The target was a Cro/C1-type HTH DNA-binding domain protein.

Target sequence: MYHVDVNKLNGKIAERNTTKEALADAIGINRSTFYRRLKTSTLTIRDIHGICKELSLTANEAVEIFLAA

Starting nanobody, numbered sequentially along the chain: QVQLVESGGGLVQAGGSLRLSCAASGRTSSISIVGWFRQAQGKEREFVATIIVIASIKYYTNSVKGRFTISRDDATNTVYLQMNSLKPEDTAIYYCAANVGDVTINVVSRSVYAYWGQGTQVTVSS

A model of the two together, with the target as the first chain:
């Protein structure tokens, strides 16, 4: 099954000078829900769209982060 | 609710190209994901490519990456699979699949897709 590459995600968050907390707020979900979805690889299409907008991810970066083998 | 019809299959020589179409009808405004699967004789249906509509994220199985391109025409609710550099091992029935609304992103799993077309045969001769 595919999973979230948390290391690459953390790298992008750091590059954009922001936090997971600020990211969760920007995409409209509470912090505990965001962490749980990251941990269990249950992010949804809406979650990914919001994250991509907030972190200015390219489609390739999104695949590498959210659809990691 | 959503009906999918594939077209564009046929017989083509190795190295050739085909473009498959998946026309969606019904309640199409909420389609969130469209994918292509294929099933060769005697094998399980396998993931080929998908497009996550709102984010325009495209994902491909390794064996077709660089040869196949998925795209979508919003005006006609049609998704295409451009297949270039075709090989005999690409021979299969190709199925369009879709879902609506917010779903999880395990896009290679058949369980993500609620609506399926009837399939179109692609045969690649050597």
């Amino acid at each position: 099954m595919y999973h979230v590459d948390v290391n690459k995600l953390n790298g992008k968050i750091a590059e954009r000078n922001t936090t997971k907390e600020a990211l969760a707020d920007a995409i409209g979900i509470n912090r505990s829900t965001f962490y749980r979805r990251l941990k269990t690889s249950t992010l949804t299409i809406r979650d990914i769209h919001g994250i991509c907008k907030e972190l200015s991810l390219t489609a390739n970066e999104a695949v590498e982060i959210f659809l990691a083998a | 609710q959503v009906q999918l019809v594939e077209s564009g299959g046929g017989l083509v020589q190795a190295g050739g190209s085909l473009r498959l179409s998946c026309a969606a009808s019904g309640r199409t405004s909420s389609i969130s994901i469209v994918g292509w699967f294929r099933q060769a004789q005697g094998k399980e249906r396998e993931f080929v490519a998908t497009i996550i509509v709102i984010a325009s994220i495209k994902y491909y199985t390794n064996s077709v990456k660089g040869r196949f391109t998925i795209s979508r025409d919003d005006a006609t609710n049609t998704v295409y699979l451009q297949m270039n550099s075709l090989k005999p091992e690409d021979t299969a029935i190709y199925y369009c699949a879709a879902n609506v609304g917010d779903v999880t992103i395990n896009v290679v799993s058949r369980s993500v897709y609620a609506y399926w077309g009837q399939g179109t045969q692609v045969t690649v001769s050597s």

All structures and outcomes described here were computed, and none was measured experimentally.

The first mutant changed Ile52 to Val and Ile54 to Leu in the binder's CDR2, and was predicted to weaken the interaction. Both positions kept their partners, target Ile45 and His49 respectively, but Ile105 in CDR3 stopped packing against target Leu43, Thr44 and Ile45. Even conservative replacements could apparently unsettle a neighboring loop, and the starting design was retained.

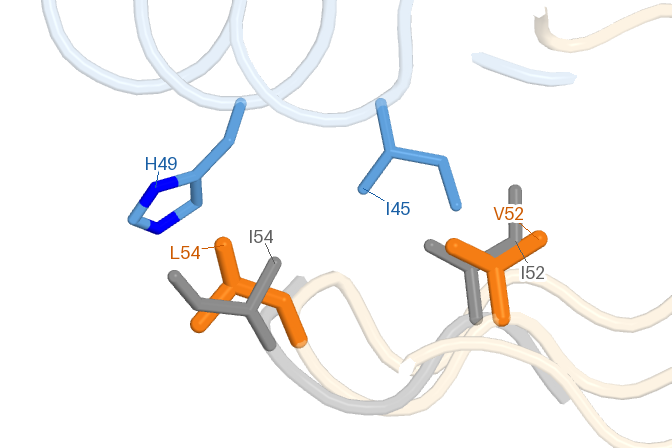
Ile52 to Val and Ile54 to Leu beside target Ile45 and His49, with old side chains gray, new ones orange and target residues blue. Here and below, any dashes link polar atoms that lie close in one sampled model; the text goes by what most predictions agree on, which may be fewer bonds.

With Ile33 to Ser in CDR1 and Ile57 to Pro and Tyr59 to Trp in CDR2, modelled binding was far weaker than at the start. No reliable pose emerged. Ile57 had rested on target Ala62, while Tyr59 had hydrogen-bonded to target Tyr2 and packed against it, Val63 and Leu67. Proline may have distorted the backbone, or tryptophan crowded the site.

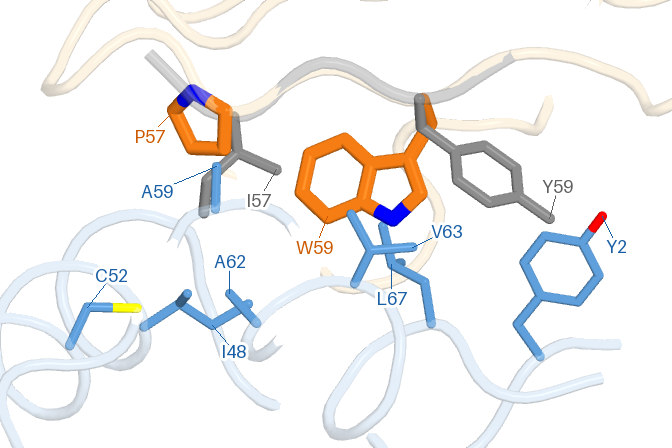
Ile57 to Pro and Tyr59 to Trp, overlaid on the earlier pose near target Tyr2, Ala62, Val63 and Leu67.

The mutant with Ser32 to Arg, Ile52 to Thr and Ile105 to Val was expected to bind much worse too. It could not be placed confidently. Ile105 had filled a hydrophobic patch including target Leu43, Ile45, Ile48, Phe66 and Leu67, but its shortening need not have been the cause, since the other replacements put charge and polarity beside target Ile45.

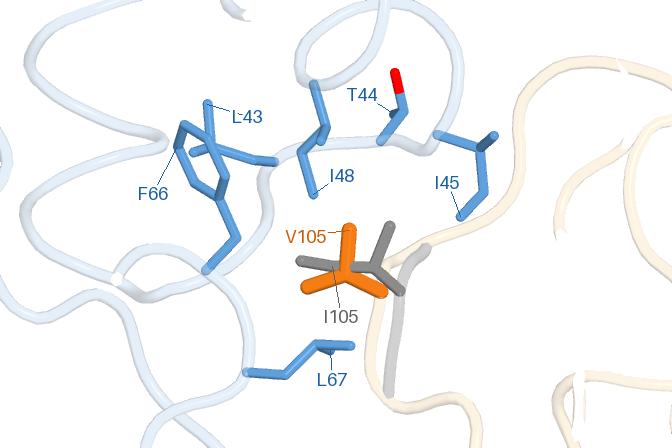
Ile105 to Val among target Leu43, Ile45, Ile48, Phe66 and Leu67.

The thing to know about Asp102 to Ile, Ile105 to His and Ser109 to Ile, all in CDR3, is that together they greatly weakened predicted binding. The pose became uncertain. Asp102 had formed a salt bridge with target Arg46 and hydrogen bonds to target Thr44 and the backbone of Ile45 and Arg46. An isoleucine side chain could supply none of these, and histidine probably suited the hydrophobic patch poorly.

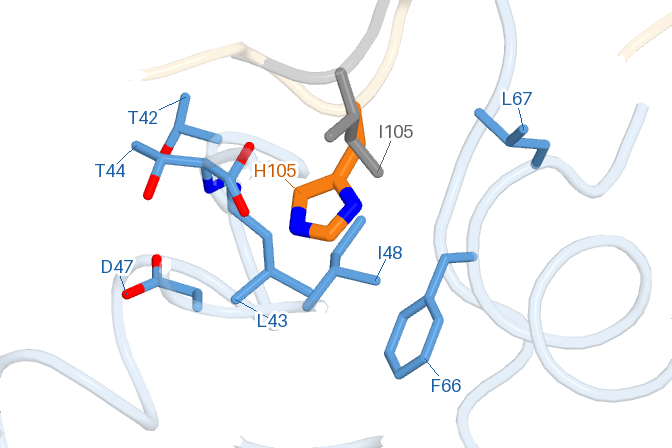
Ile105 to His, overlaid on the earlier pose near target Leu43, Ile48, Phe66 and Leu67.

Carrying Asp102 to Tyr and Val103 to Leu, the binder engaged the target far less strongly in the model. Again there was no dependable pose. The carboxylate was gone, and leucine added bulk where Val103 had lain against target Ile45, sharing a backbone hydrogen bond with it. Either could have disrupted this close fit.

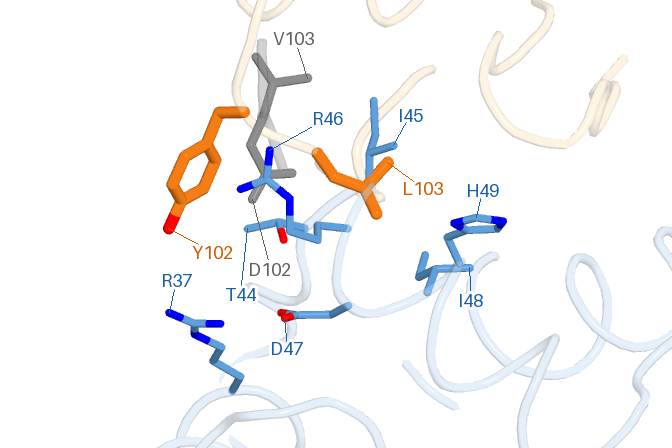
Asp102 to Tyr and Val103 to Leu, overlaid on the earlier pose near target Thr44, Ile45 and Arg46.

The mutant combining Ile54 to Val, Ala55 to Asp and Ile105 to Val was predicted to bind better, and became the best design so far. Val54 still contacted target His49, and where Ala55 had only grazed that histidine, Asp55 packed against it and made a hydrogen bond, a plausible source of the gain. Val105 gave up packing with target Leu43, Phe66 and Leu67, but kept its backbone hydrogen bond to Leu43 and added one to target Tyr2. Valine was therefore tolerated here, given different accompanying replacements.

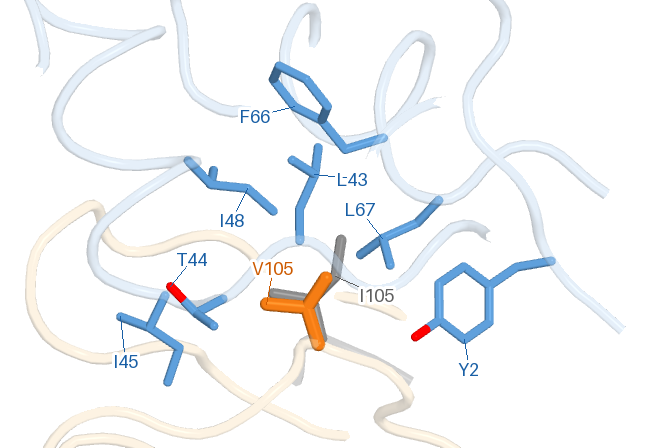
Ile105 to Val beside target Tyr2, Leu43, Ile45 and Ile48.

Applied to that design, Val54 to Thr, Val105 to Ile and Ala114 to Asp sharply weakened the computed interaction. No convincing pose was found. Isoleucine had been accommodated at 105 before, so suspicion fell more on the hydroxyl introduced against target His49 or the charge at 114, a position without steady target contact.

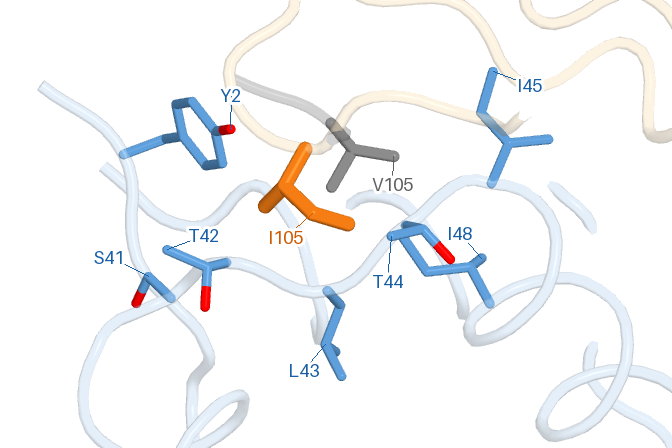
Val105 to Ile, overlaid on the earlier pose near target Tyr2, Leu43, Ile45 and Ile48.

The Tyr59 to Val and Val100 to Thr mutant was predicted to engage the target more strongly than the best design so far, and replaced it. Tyr59 had by then been packing only on target Leu67. Val59 reached both Leu67 and target Tyr2, and the backbone of binder Tyr60 gained a hydrogen bond to Tyr2, perhaps because the smaller side chain allowed a closer approach. Position 100 made no steady contact before or after.

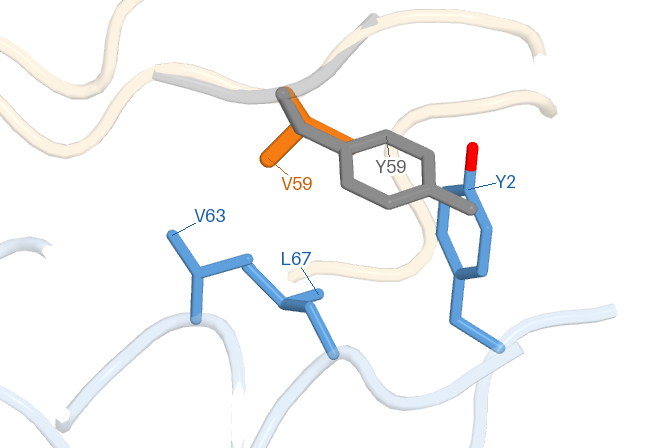
Tyr59 to Val near target Tyr2, Val63 and Leu67.

With Ser32 to Asp, Val54 to Ile and Ser56 to Gly, the binder was expected to bind far worse. Ile54 still met target His49, the other two positions remained peripheral, and Val105 lost its packing on target Thr44. These small contact changes did not explain so large a drop.

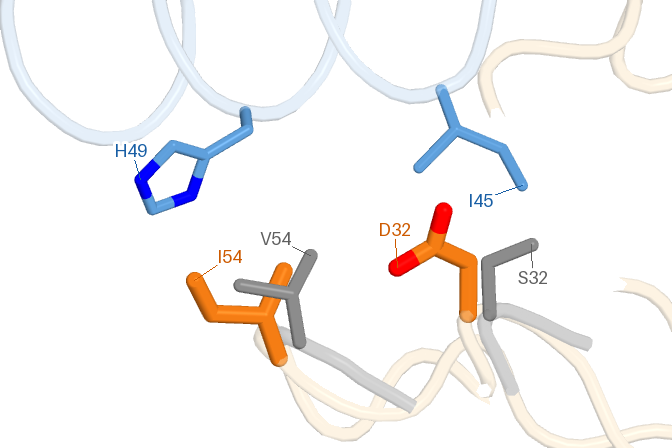
Ser32 to Asp and Val54 to Ile near target Ile45 and His49.

Asp55 to Glu, Thr104 to Asn and Val107 to Arg together made the predicted interaction much weaker. The model settled on no clear pose. Glutamate may have been too long to reproduce the hydrogen bond to target His49, while arginine put a long, charged side chain where Val107 had packed on target Tyr2.

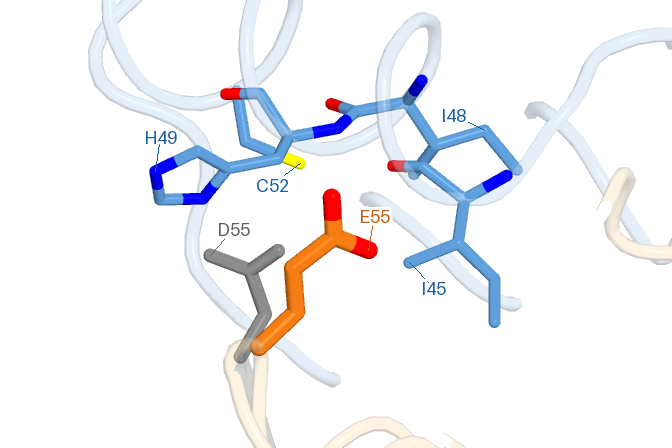
Asp55 to Glu, overlaid on the earlier pose near target His49 and Cys52.

The Val54 to Met and Asp102 to Gln mutant engaged the target much less strongly in the calculation. Met54 stayed on target His49. Gln102 kept its packing and backbone hydrogen bond with target Arg46 but lost the bonds to target Thr44 and Ile45, suggesting that a short carboxylate fitted better. Binder Thr104 picked up target Thr42, while Val105 lost target Thr44 and Val107 lost target Tyr2.

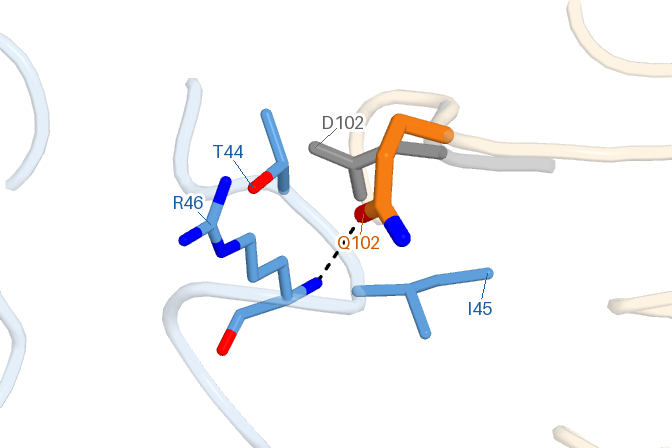
Asp102 to Gln beside target Thr44, Ile45 and Arg46.

Changing Ile33 to Glu, Val54 to Asp and Asn106 to Arg gave a mutant expected to bind far worse. Its placement was unreliable. Only Val54 had made a firm contact, with target His49, and a carboxylate there may have been costly to bury or been repelled by neighboring binder Asp55.

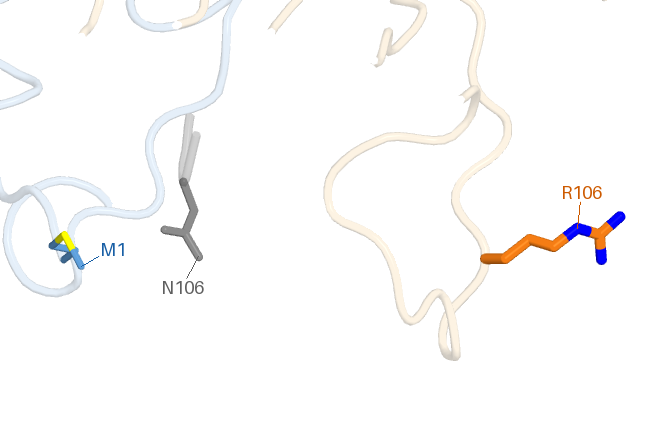
Asn106 to Arg, overlaid on the earlier pose near target Met1.

The thing to know about Val105 to Leu, Val108 to Asn and Val112 to Leu is that they strengthened the predicted interaction, giving a new best design so far. Leu105 added packing on target Leu43 and kept target Thr44, Ile45 and Ile48, though it lost target Leu67 and the backbone bond to Leu43. Asn108 kept target Tyr2 but left Met1, and position 112 remained without steady contact. Binder Tyr60 lost its hydrogen bond, while Asp102 recovered the salt bridge to target Arg46, which had lapsed along the way. Leucine may have seated CDR3 better, although its effect was not isolated.

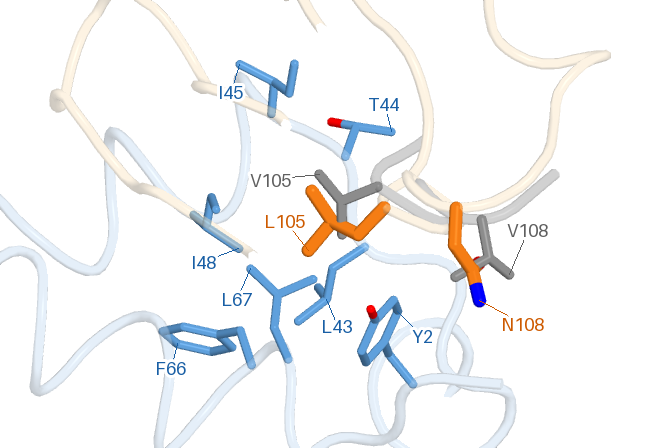
Val105 to Leu and Val108 to Asn near target Tyr2, Leu43, Ile45 and Ile48.

With Ile52 to Ser, Val54 to Ile and Leu105 to Tyr, modelled engagement fell far below that of the best design so far. No pose could be trusted. Serine removed most of the side chain that had covered target Ile45, and tyrosine may have been too bulky for the space leucine occupied.

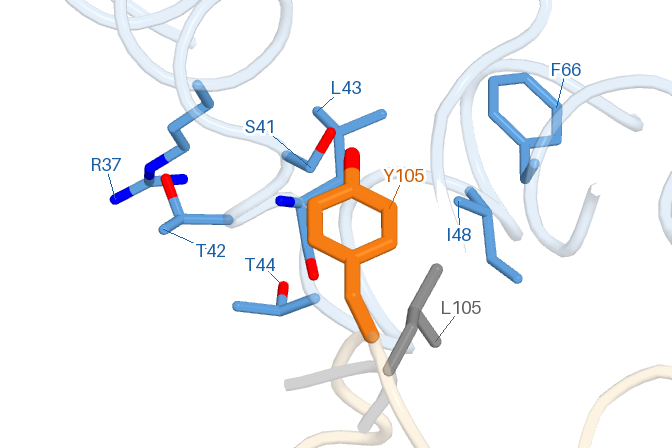
Leu105 to Tyr, overlaid on the earlier pose near target Leu43, Thr44, Ile48 and Phe66.

The Ile33 to Val, Asp55 to Asn and Ser56 to Asp mutant was predicted to bind worse. Asn55 still packed on target His49 but no longer hydrogen-bonded to it, consistent with a preference for aspartate. Positions 33 and 56 stayed marginal, while binder Val59 lost target Leu67 and Val107 lost target Tyr2.

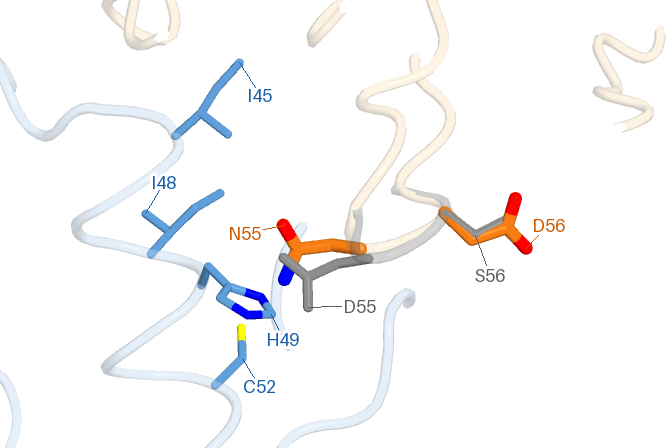
Asp55 to Asn and Ser56 to Asp near target His49 and Cys52.

Ile57 to Tyr with Leu105 to Tyr greatly weakened the computed interaction. The complex had no well-defined arrangement. Ile57 had fitted against target Ala59 and Ala62, so both replacements put large rings at sites that seemed to suit aliphatic side chains.

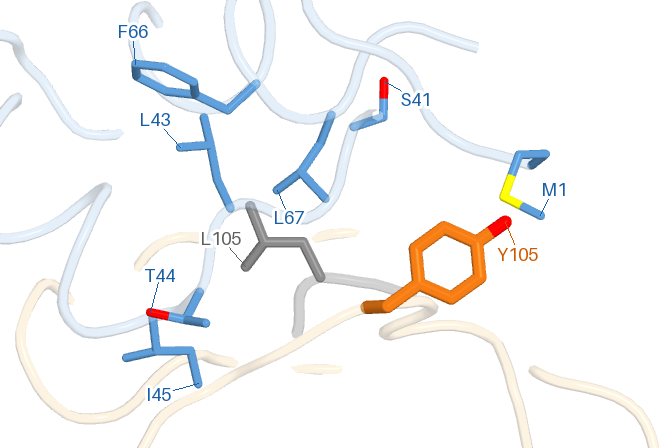
Leu105 to Tyr, overlaid on the earlier pose near target Leu43, Ile45, Phe66 and Leu67.

The Val54 to Tyr and Asn108 to Tyr mutant was predicted to engage the target far less strongly. Tyr54 only brushed target His49, Tyr108 made no steady contact, and binder Val107 also came off target Tyr2. The larger side chains thus yielded less packing.

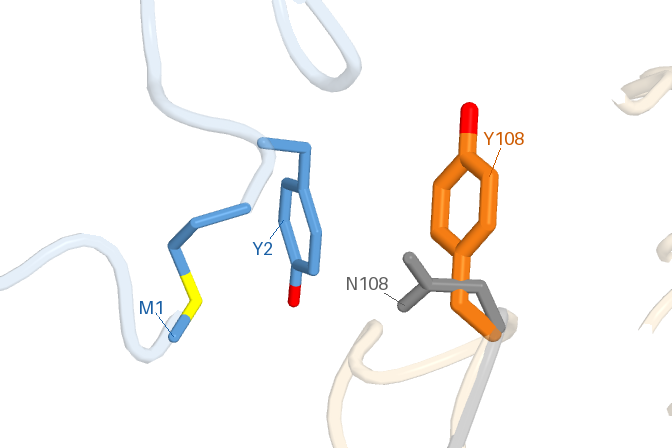
Asn108 to Tyr near target Met1 and Tyr2.

The best design overall carried Ile54 to Val, Ala55 to Asp, Tyr59 to Val, Val100 to Thr, Ile105 to Leu, Val108 to Asn and Val112 to Leu. It had a confidently modelled interface and was predicted to bind far better than the start.

Final sequence: QVQLVESGGGLVQAGGSLRLSCAASGRTSSISIVGWFRQAQGKEREFVATIIVVDSIKVYTNSVKGRFTISRDDATNTVYLQMNSLKPEDTAIYYCAANTGDVTLNVNSRSLYAYWGQGTQVTVSS

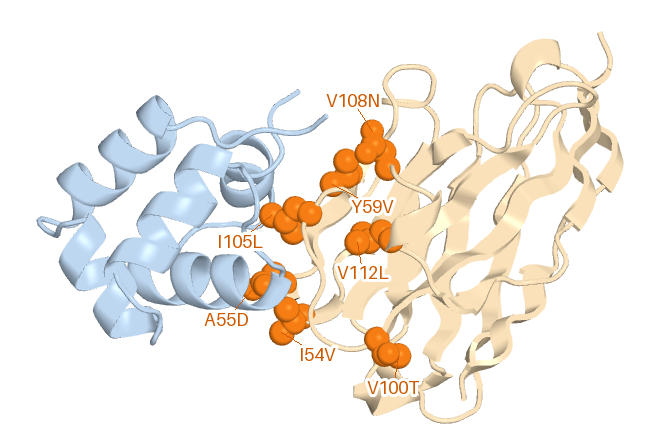
The final complex, with the target pale blue, the binder pale orange and side chains differing from the start as orange spheres.

For this target, the predictions favored two aspartates on the binder: Asp102 against target Thr44, Ile45 and Arg46, and Asp55 against target His49. Around them they favored compact aliphatic side chains, with Ile52 and Val103 on target Ile45, Val54 on His49, Ile57 on Ala59 and Ala62, and Leu105 among Leu43, Thr44, Ile45 and Ile48. Binder Val59, Val107 and Asn108 covered target Tyr2, with Val59 also reaching Leu67. The predictions argued against replacing either aspartate, making binder positions 52 or 54 polar, or introducing aromatic rings at 54, 57, 105 or 108. Because every mutant combined replacements, these preferences remained inferences from groups of changes.